Designing a minibinder against Enterococcus gilvus phosphoglycerate mutase

The binder covers a stretch of β-strands on phosphoglycerate mutase from Enterococcus gilvus, along with neighbouring helices and loops. This surface mixes exposed backbone, hydrophobic side chains and charged residues.

Target sequence: MAQNENKKPKLLEHDGFKEWNYGGFEGKTNVEMWTPIFEANDLTFDEEWTDYDKLVNTLGDEGVADAIAEADSLKVAETYEEITERGQAAMDKVIADAKKKKAKRVLIVSSGSMIPTILEMVVPGEYKGEAIDNCSVTTLKYKDNHYSVAKINDTQYVE

Starting binder, 89 residues: SDDPNENDEYYTDFLGGKLGNVNPGEEVDIFELLERLENMSPEELAEHRRRHRRASRGVVNLGDDEDLLRRIIQRMKRIVDKLEAYLAQ

Backbone model:
Amino acid sequence: MAQNENKKPKLLEHDGFKEWNYGGFEGKTNVEMWTPIFEANDLTFDEEWTDYDKLVNTLGDEGVADAIAEADSLKVAETYEEITERGQAAMDKVIADAKKKKAKRVLIVSSGSMIPTILEMVVPGEYKGEAIDNCSVTTLKYKDNHYSVAKINDTQYVE
Amino acid sequence: SDDPNENDEYYTDFLGGKLGNVNPGEEVDIFELLERLENMSPEELAEHRRRHRRASRGVVNLGDDEDLLRRIIQRMKRIVDKLEAYLAQ
């Protein structure tokens, strides 16, 4: 039986799992941010995201992140390299802390763009572009300095 | 390597969500956070989501508690469903 209220699970902050930083576009509407990016690729932005898959098929996640960073006049938006560098550092720290604490299973609370970024970084080719549903679970196994996919976008816990 | 656990298996469960909000530099009781979000109106949740797109994210040690992940996710799902029903109006 699980322990009562005296063992309260903690959420330990880790900035490396934050969503992509859009820099000067933070707080702007989707139309303001995405219209120039879509148009630079001969696509039209609409709020139904009709051509988003075409944009990503053209640029890849790397190209999208870098297009945002290039368009950001404040030069604060993260490049793909910066996103993946912090994502890798965060994953390395999670594993190191898990080994120290002998915690065989940890939950990482992250976001819809960051989770696919981490998947492509540590298990390239395994993410096939499916949506990561809210409250879904994506599980990676780590052994011998190697990640492998156990589940992507598992919704069983919300049945 | 001096690490006696280097050959063990570890699992990382990634939870997709837009409602994390952690004070910088402090640990947060995950169920206290969930209770706070549950007490928000749908309008407050929508505002919270807009203002906290990049709110701090984090790690929860699941340990041996087999139901912990399910309890967290089921409560988060109710919060998200309330927000999504409001936004669909």
């Amino acid at each position: 039986m699980a322990q009562n209220e005296n063992k309260k699970p903690k959420l330990l902050e880790h900035d490396g799992f934050k969503e992509w930083n859009y820099g000067g576009f933070e707080g702007k509407t989707n139309v303001e941010m995405w219209t120039p990016i879509f148009e630079a690729n001969d696509l039209t932005f609409d709020e139904e995201w009709t051509d988003y898959d075409k944009l990503v098929n053209t640029l890849g996640d790397e190209g999208v992140a870098d297009a945002i960073a290039e368009a950001d006049s404040l030069k604060v938006a993260e490049t793909y390299e910066e996103i993946t560098e912090r994502g890798q550092a965060a994953m390395d720290k999670v594993i190191a802390d898990a080994k120290k604490k002998k915690a065989k299973r940890v939950l990482i609370v992250s976001s819809g763009s960051m989770i696919p970024t981490i998947l492509e970084m540590v298990v390239p080719g395994e993410y096939k572009g499916e949506a990561i549903d809210n409250c879904s679970v994506t599980t990676l196994k780590y052994k011998d300095n190697h990640y492998s996919v156990a589940k992507i976008n598992d919704t069983q816990y919300v049945e | 390597s001096d690490d006696p656990n280097e050959n063990d298996e570890y699992y990382t469960d990634f939870l997709g969500g837009k409602l994390g909000n952690v004070n910088p530099g402090e640990e947060v009781d995950i169920f206290e956070l969930l209770e706070r979000l549950e007490n928000m109106s749908p309008e407050e949740l929508a505002e919270h989501r807009r203002r906290h797109r990049r709110a701090s994210r984090g790690v929860v040690n699941l340990g041996d508690d087999e139901d912990l992940l399910r309890r967290i996710i089921q409560r988060m799902k109710r919060i998200v469903d309330k927000l999504e029903a409001y936004l669909a109006q």

The binder's first strand runs between target segments 104–110 and 135–142, hydrogen-bonding to both backbones. Its second and third strands pair with the target near L11 and L107, and its third helix lies against target C135 and Y157. All structures and binding effects here are computed, not measured. Each variant is compared with the baseline, the best design up to that point.

1. Y11F removes the hydroxyl from a first-strand tyrosine that rests against target R105, T139 and K141. Binding is predicted to be unchanged, so the baseline stands. Phenylalanine keeps the same packing and the backbone hydrogen bonds to target K104 and V106, suggesting that the hydroxyl adds little in this setting.

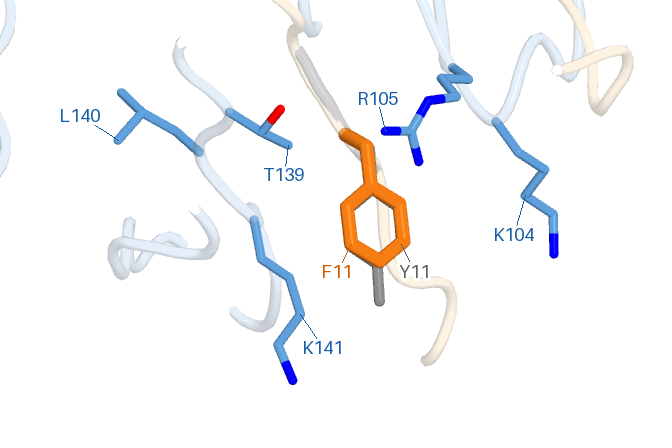
Y11F beside target R105, T139 and K141, with the old side chain gray, the new one orange and target residues blue. In every panel, a dashed line is a polar contact in that particular model; some don't hold up in repeat predictions, and the text doesn't count them.

2. N7Q lengthens a first-strand side chain that only grazes target K143 and D144. The substitution is predicted to be harmless but brings no gain, and it is set aside. Glutamine stays just as peripheral, probably leaving its amide mostly in water.

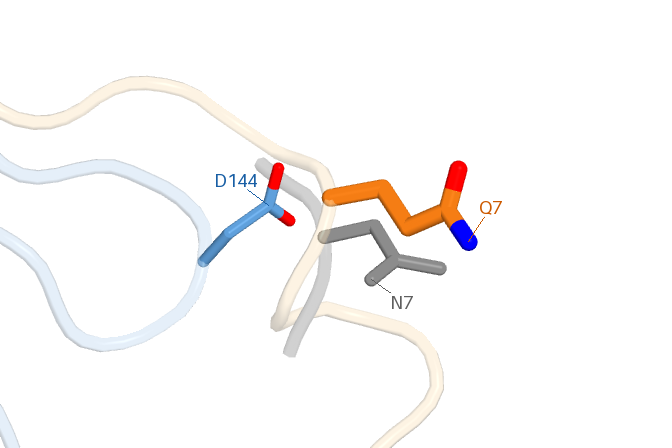
N7Q and target D144.

3. Q74I puts a branched hydrophobic residue in the third helix, where glutamine just brushes target Y157. Predicted binding stays about level, and Q74 remains. Isoleucine gets no better hold on the ring. Added hydrophobicity generally helps only when there is a surface to bury it against.

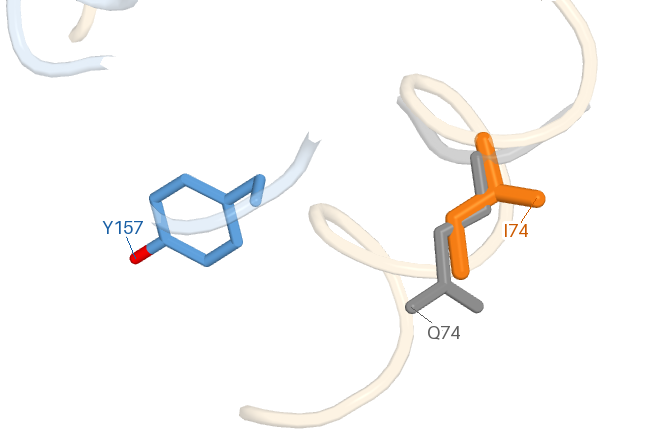
Q74I and target Y157.

4. R54K alters a loop arginine that touches target K18, W20, N21 and E26. It also hydrogen-bonds to the backbone of target E19 and W20 and forms a salt bridge with E78, while lying near the like-charged R86. The swap is predicted to leave binding much as it was, and is not kept. Lysine retains only the packing on E26. The arginine's network may be worth less than it appears, perhaps because water and nearby positive charge offset it.

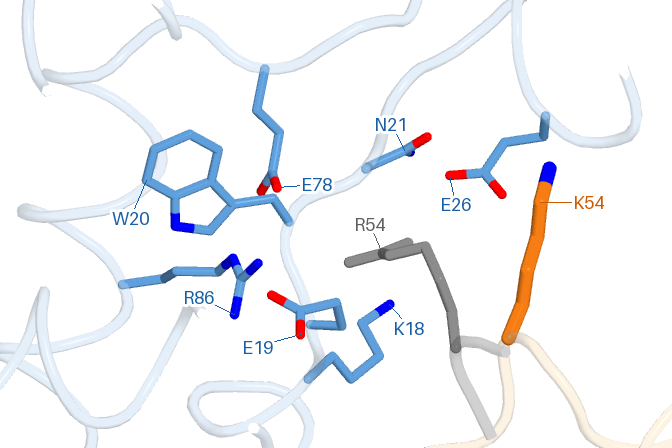
R54K among target K18, E19, W20, N21, E26, E78 and R86.

5. D13Y replaces a first-strand aspartate that forms a salt bridge with target R105, hydrogen-bonds to T139 and touches L107 and V137. This variant is predicted to strengthen binding and becomes the baseline. Tyrosine keeps the backbone pairing, hydrogen-bonds to target R105 and packs against R105, L107, V137 and T139. The ring likely covers this partly hydrophobic patch better than a carboxylate, which is costly to strip of water.

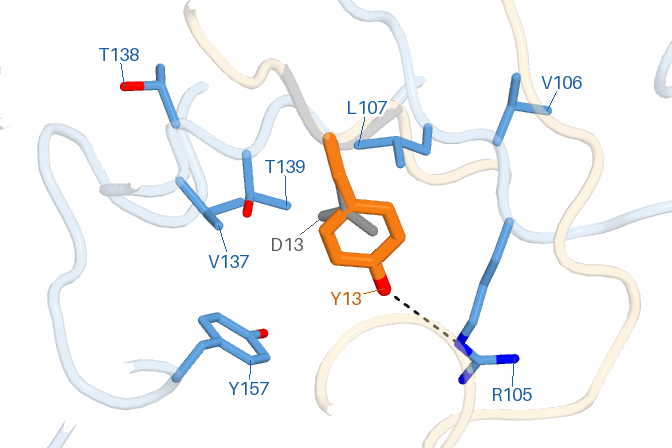
D13Y with target R105, L107, V137 and T139.

6. Y10A cuts back a first-strand tyrosine nestled among target A98, K99, A103, K104 and Y142. The loss is predicted to impair binding, so Y10 stays. Alanine preserves only the backbone bond to target Y142, and the salt bridges from binder D8 and E9 to target K104 and K143 disappear. The ring probably both buries surface and steadies this end of the strand.

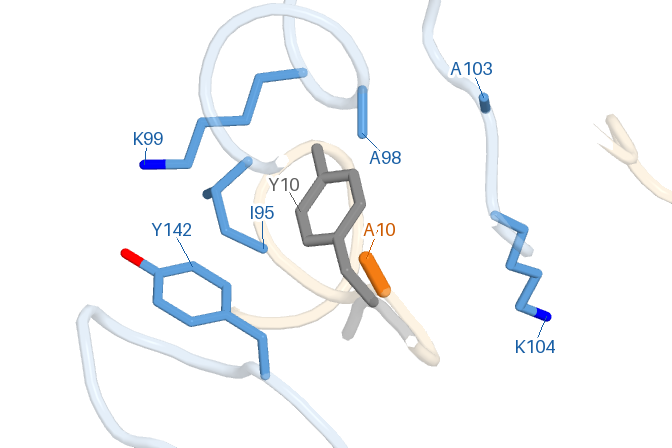
Y10A with target A98, K99, A103, K104 and Y142.

7. R54H returns to the loop arginine, which in the current baseline packs against target E26 and forms a salt bridge with it. No appreciable change in binding is predicted, and arginine is retained. Histidine hydrogen-bonds to target E26 and also touches N21. Together with the lysine variant, this suggests a position that accepts quite different polar side chains.

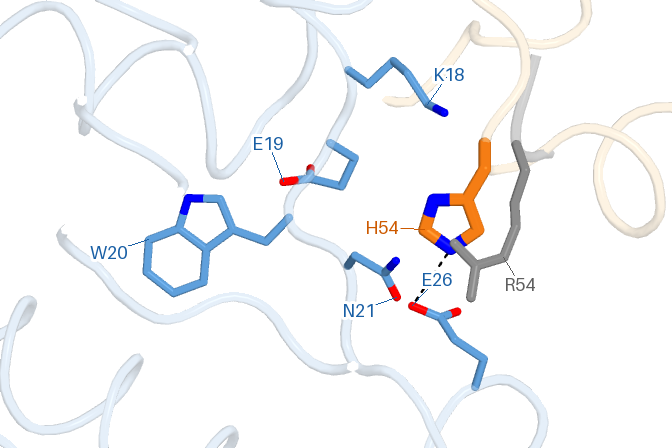
R54H near target N21 and E26.

8. P24S exchanges a loop proline, in marginal contact with target E13, for a more flexible residue. The effect on binding is predicted to be negligible, leaving the baseline in place. Serine makes no lasting contact with the target, so neither the proline's rigidity nor its light touch seems important.

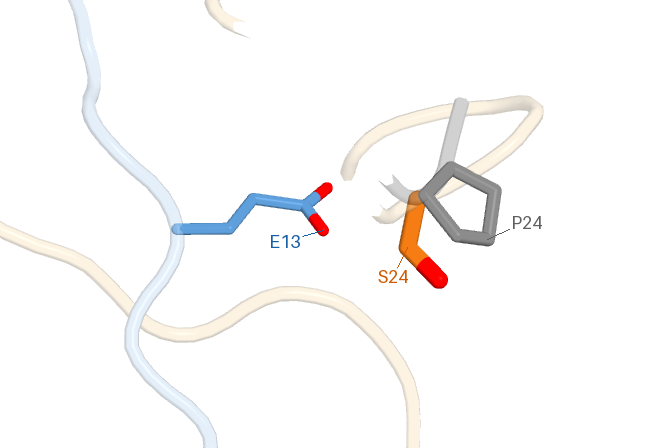
P24S and target E13.

9. L69F enlarges a third-helix leucine that sits against target L107 and Y157. It is predicted to weaken binding severely and is rejected. Phenylalanine keeps both neighbours and reaches target V137, but binder V60 loses its packing on target L107. The bulkier ring may crowd a junction where helix and strand already fit closely. An added contact need not mean a better fit.

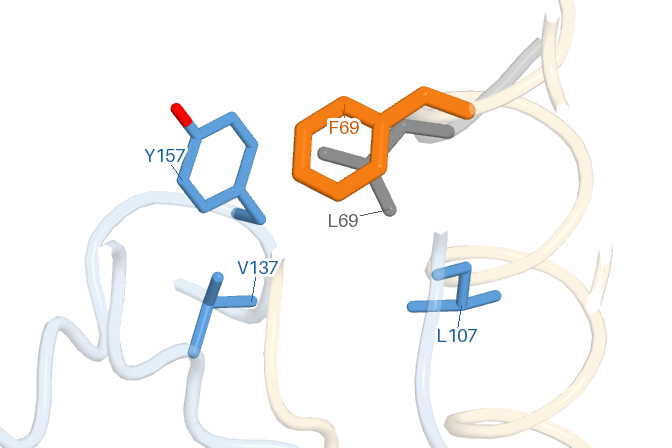
L69F with target L107, V137 and Y157.

10. T12F introduces a large ring at a first-strand threonine that touches target I108 and pairs with the backbone of L140. Binding is predicted to be about the same, so T12 remains. Phenylalanine extends into a hydrophobic pocket lined by target V94, I95, V106, I108, Y142 and Y147. The contacts do not explain why this brings no gain.

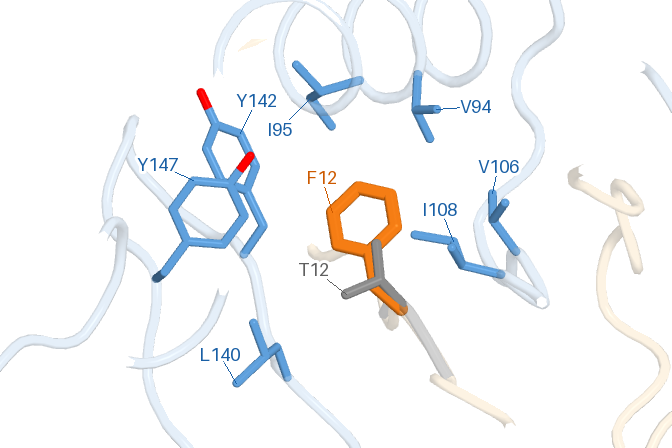
T12F among target V94, I95, V106, I108, Y142 and Y147.

11. R70H shortens a third-helix arginine that lies on target Y157 and hydrogen-bonds to the backbone of Q156. The change is predicted to be harmless, without being helpful, and is dropped. Histidine still rests on target Y157 but gives up the hydrogen bond, which therefore seems dispensable.

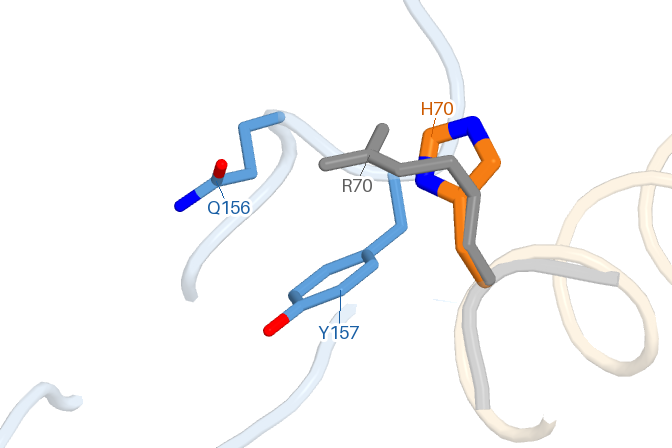
R70H beside target Q156 and Y157.

12. F14E places a charge where a loop phenylalanine packs among target M91, I108, I115, I118, T138 and L140. Predicted binding hardly moves, and the baseline keeps F14. Glutamate touches only target I115 and loses the backbone bond to T138. Such a trade would normally be costly. Binder R53 and G63 gain contacts elsewhere, but these do not clearly account for the tolerance.

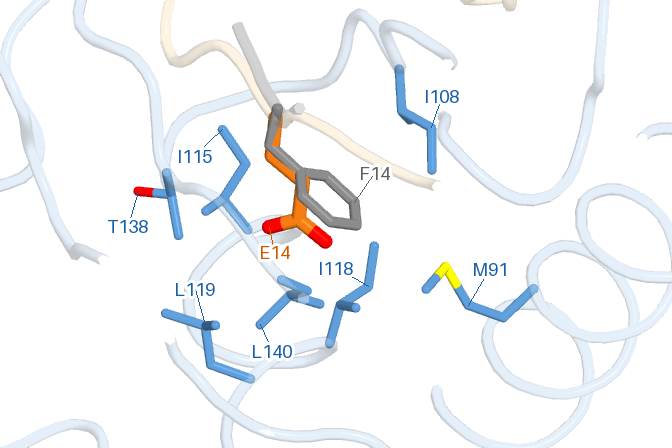
F14E with target M91, I108, I115, I118, T138 and L140.

13. G16L adds a side chain to a loop glycine that scarcely meets target S110 and I115. The addition is predicted to improve binding, and the baseline now carries D13Y + G16L. Leucine packs against target S111 and N134. It probably covers surface that glycine leaves open, and may also limit the loop's flexibility. Even polar target residues offer carbon atoms to pack against.

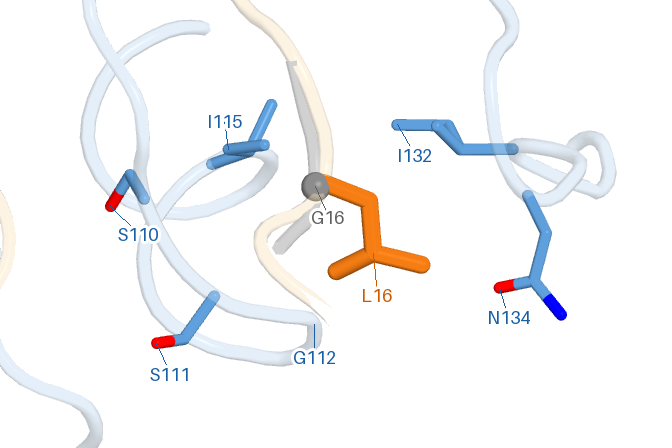
G16L near target S110, S111, I115 and N134.

14. V60D makes a third-strand valine acidic, where it packs on target L11 and L107 and pairs with the L107 backbone. This is predicted to be very harmful to binding, so valine stays. Aspartate loses those contacts, instead touching target L12 and forming a salt bridge with K101. Binder R57 also loses its hold on target H14 and F17. A charge with poor strand-forming tendency likely disrupts this hydrophobic stretch, and the salt bridge does not compensate.

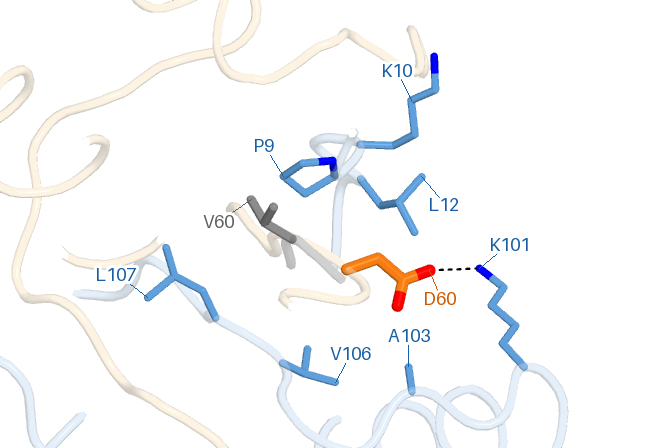
V60D with target L12, K101 and L107.

15. E9M replaces a first-strand glutamate that forms salt bridges with target K141 and K143. The variant is predicted to strengthen binding and is adopted. The pose shifts, with the first strand sliding by three residues. M9 takes over T12's backbone pairing with target L140 and packs among M91, I95, V106, I108, L140 and Y147. Binder Y10 moves onto Y13's former patch, Y11 takes F14's pocket, and D3 forms a salt bridge with target K143. Since T12F filled much the same pocket as M9 without benefit, the gain probably reflects the whole new alignment.

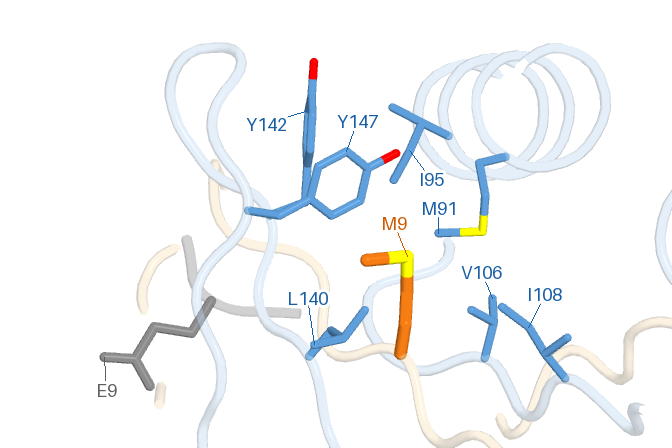
E9M, with the old binder laid onto the new pose, among target M91, I95, V106, I108, L140 and Y147.

The best design is E9M + D13Y + G16L, predicted to bind far more strongly than the starting binder.

Final sequence: SDDPNENDMYYTYFLLGKLGNVNPGEEVDIFELLERLENMSPEELAEHRRRHRRASRGVVNLGDDEDLLRRIIQRMKRIVDKLEAYLAQ

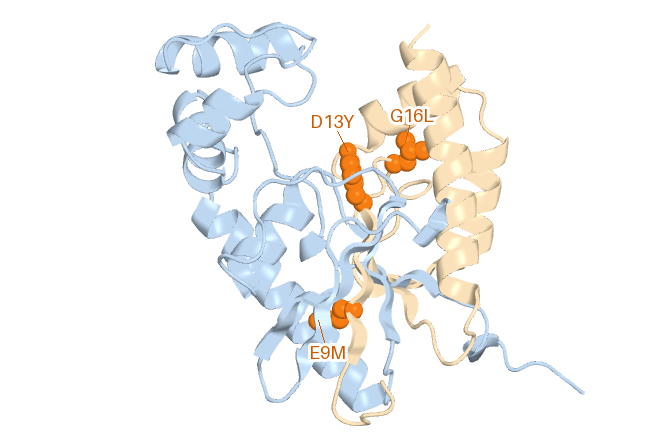
The final complex, with the target pale blue, the binder pale orange and side chains that differ from the start as orange spheres.

The predictions favor a binder strand that pairs with target backbone on both sides and presents hydrophobic or aromatic side chains. In the final pose, binder M9 fills the pocket by target I95 and V106, Y10 covers R105, L107 and V137, and Y11 sits by I115 and I118. Binder Y13 now lies against target S111, I132 and N134, while L16 is no longer among the interface contacts. The earlier gains from tyrosine at 13 and leucine at 16, like the loss from Y10A, belong to the previous alignment, so their explanations may not carry over.

Around target L107, the predictions favor closely fitting aliphatic residues, with valine at binder position 60 and leucine at 69. Acidic charge at 60, aromatic bulk at 69 and stripping the ring from 10 are the substitutions to avoid. Binder positions 7, 24, 54, 70 and 74 tolerate the replacements tried but gain nothing. Overall, well-fitted packing along paired strands is predicted to matter more than any particular salt bridge.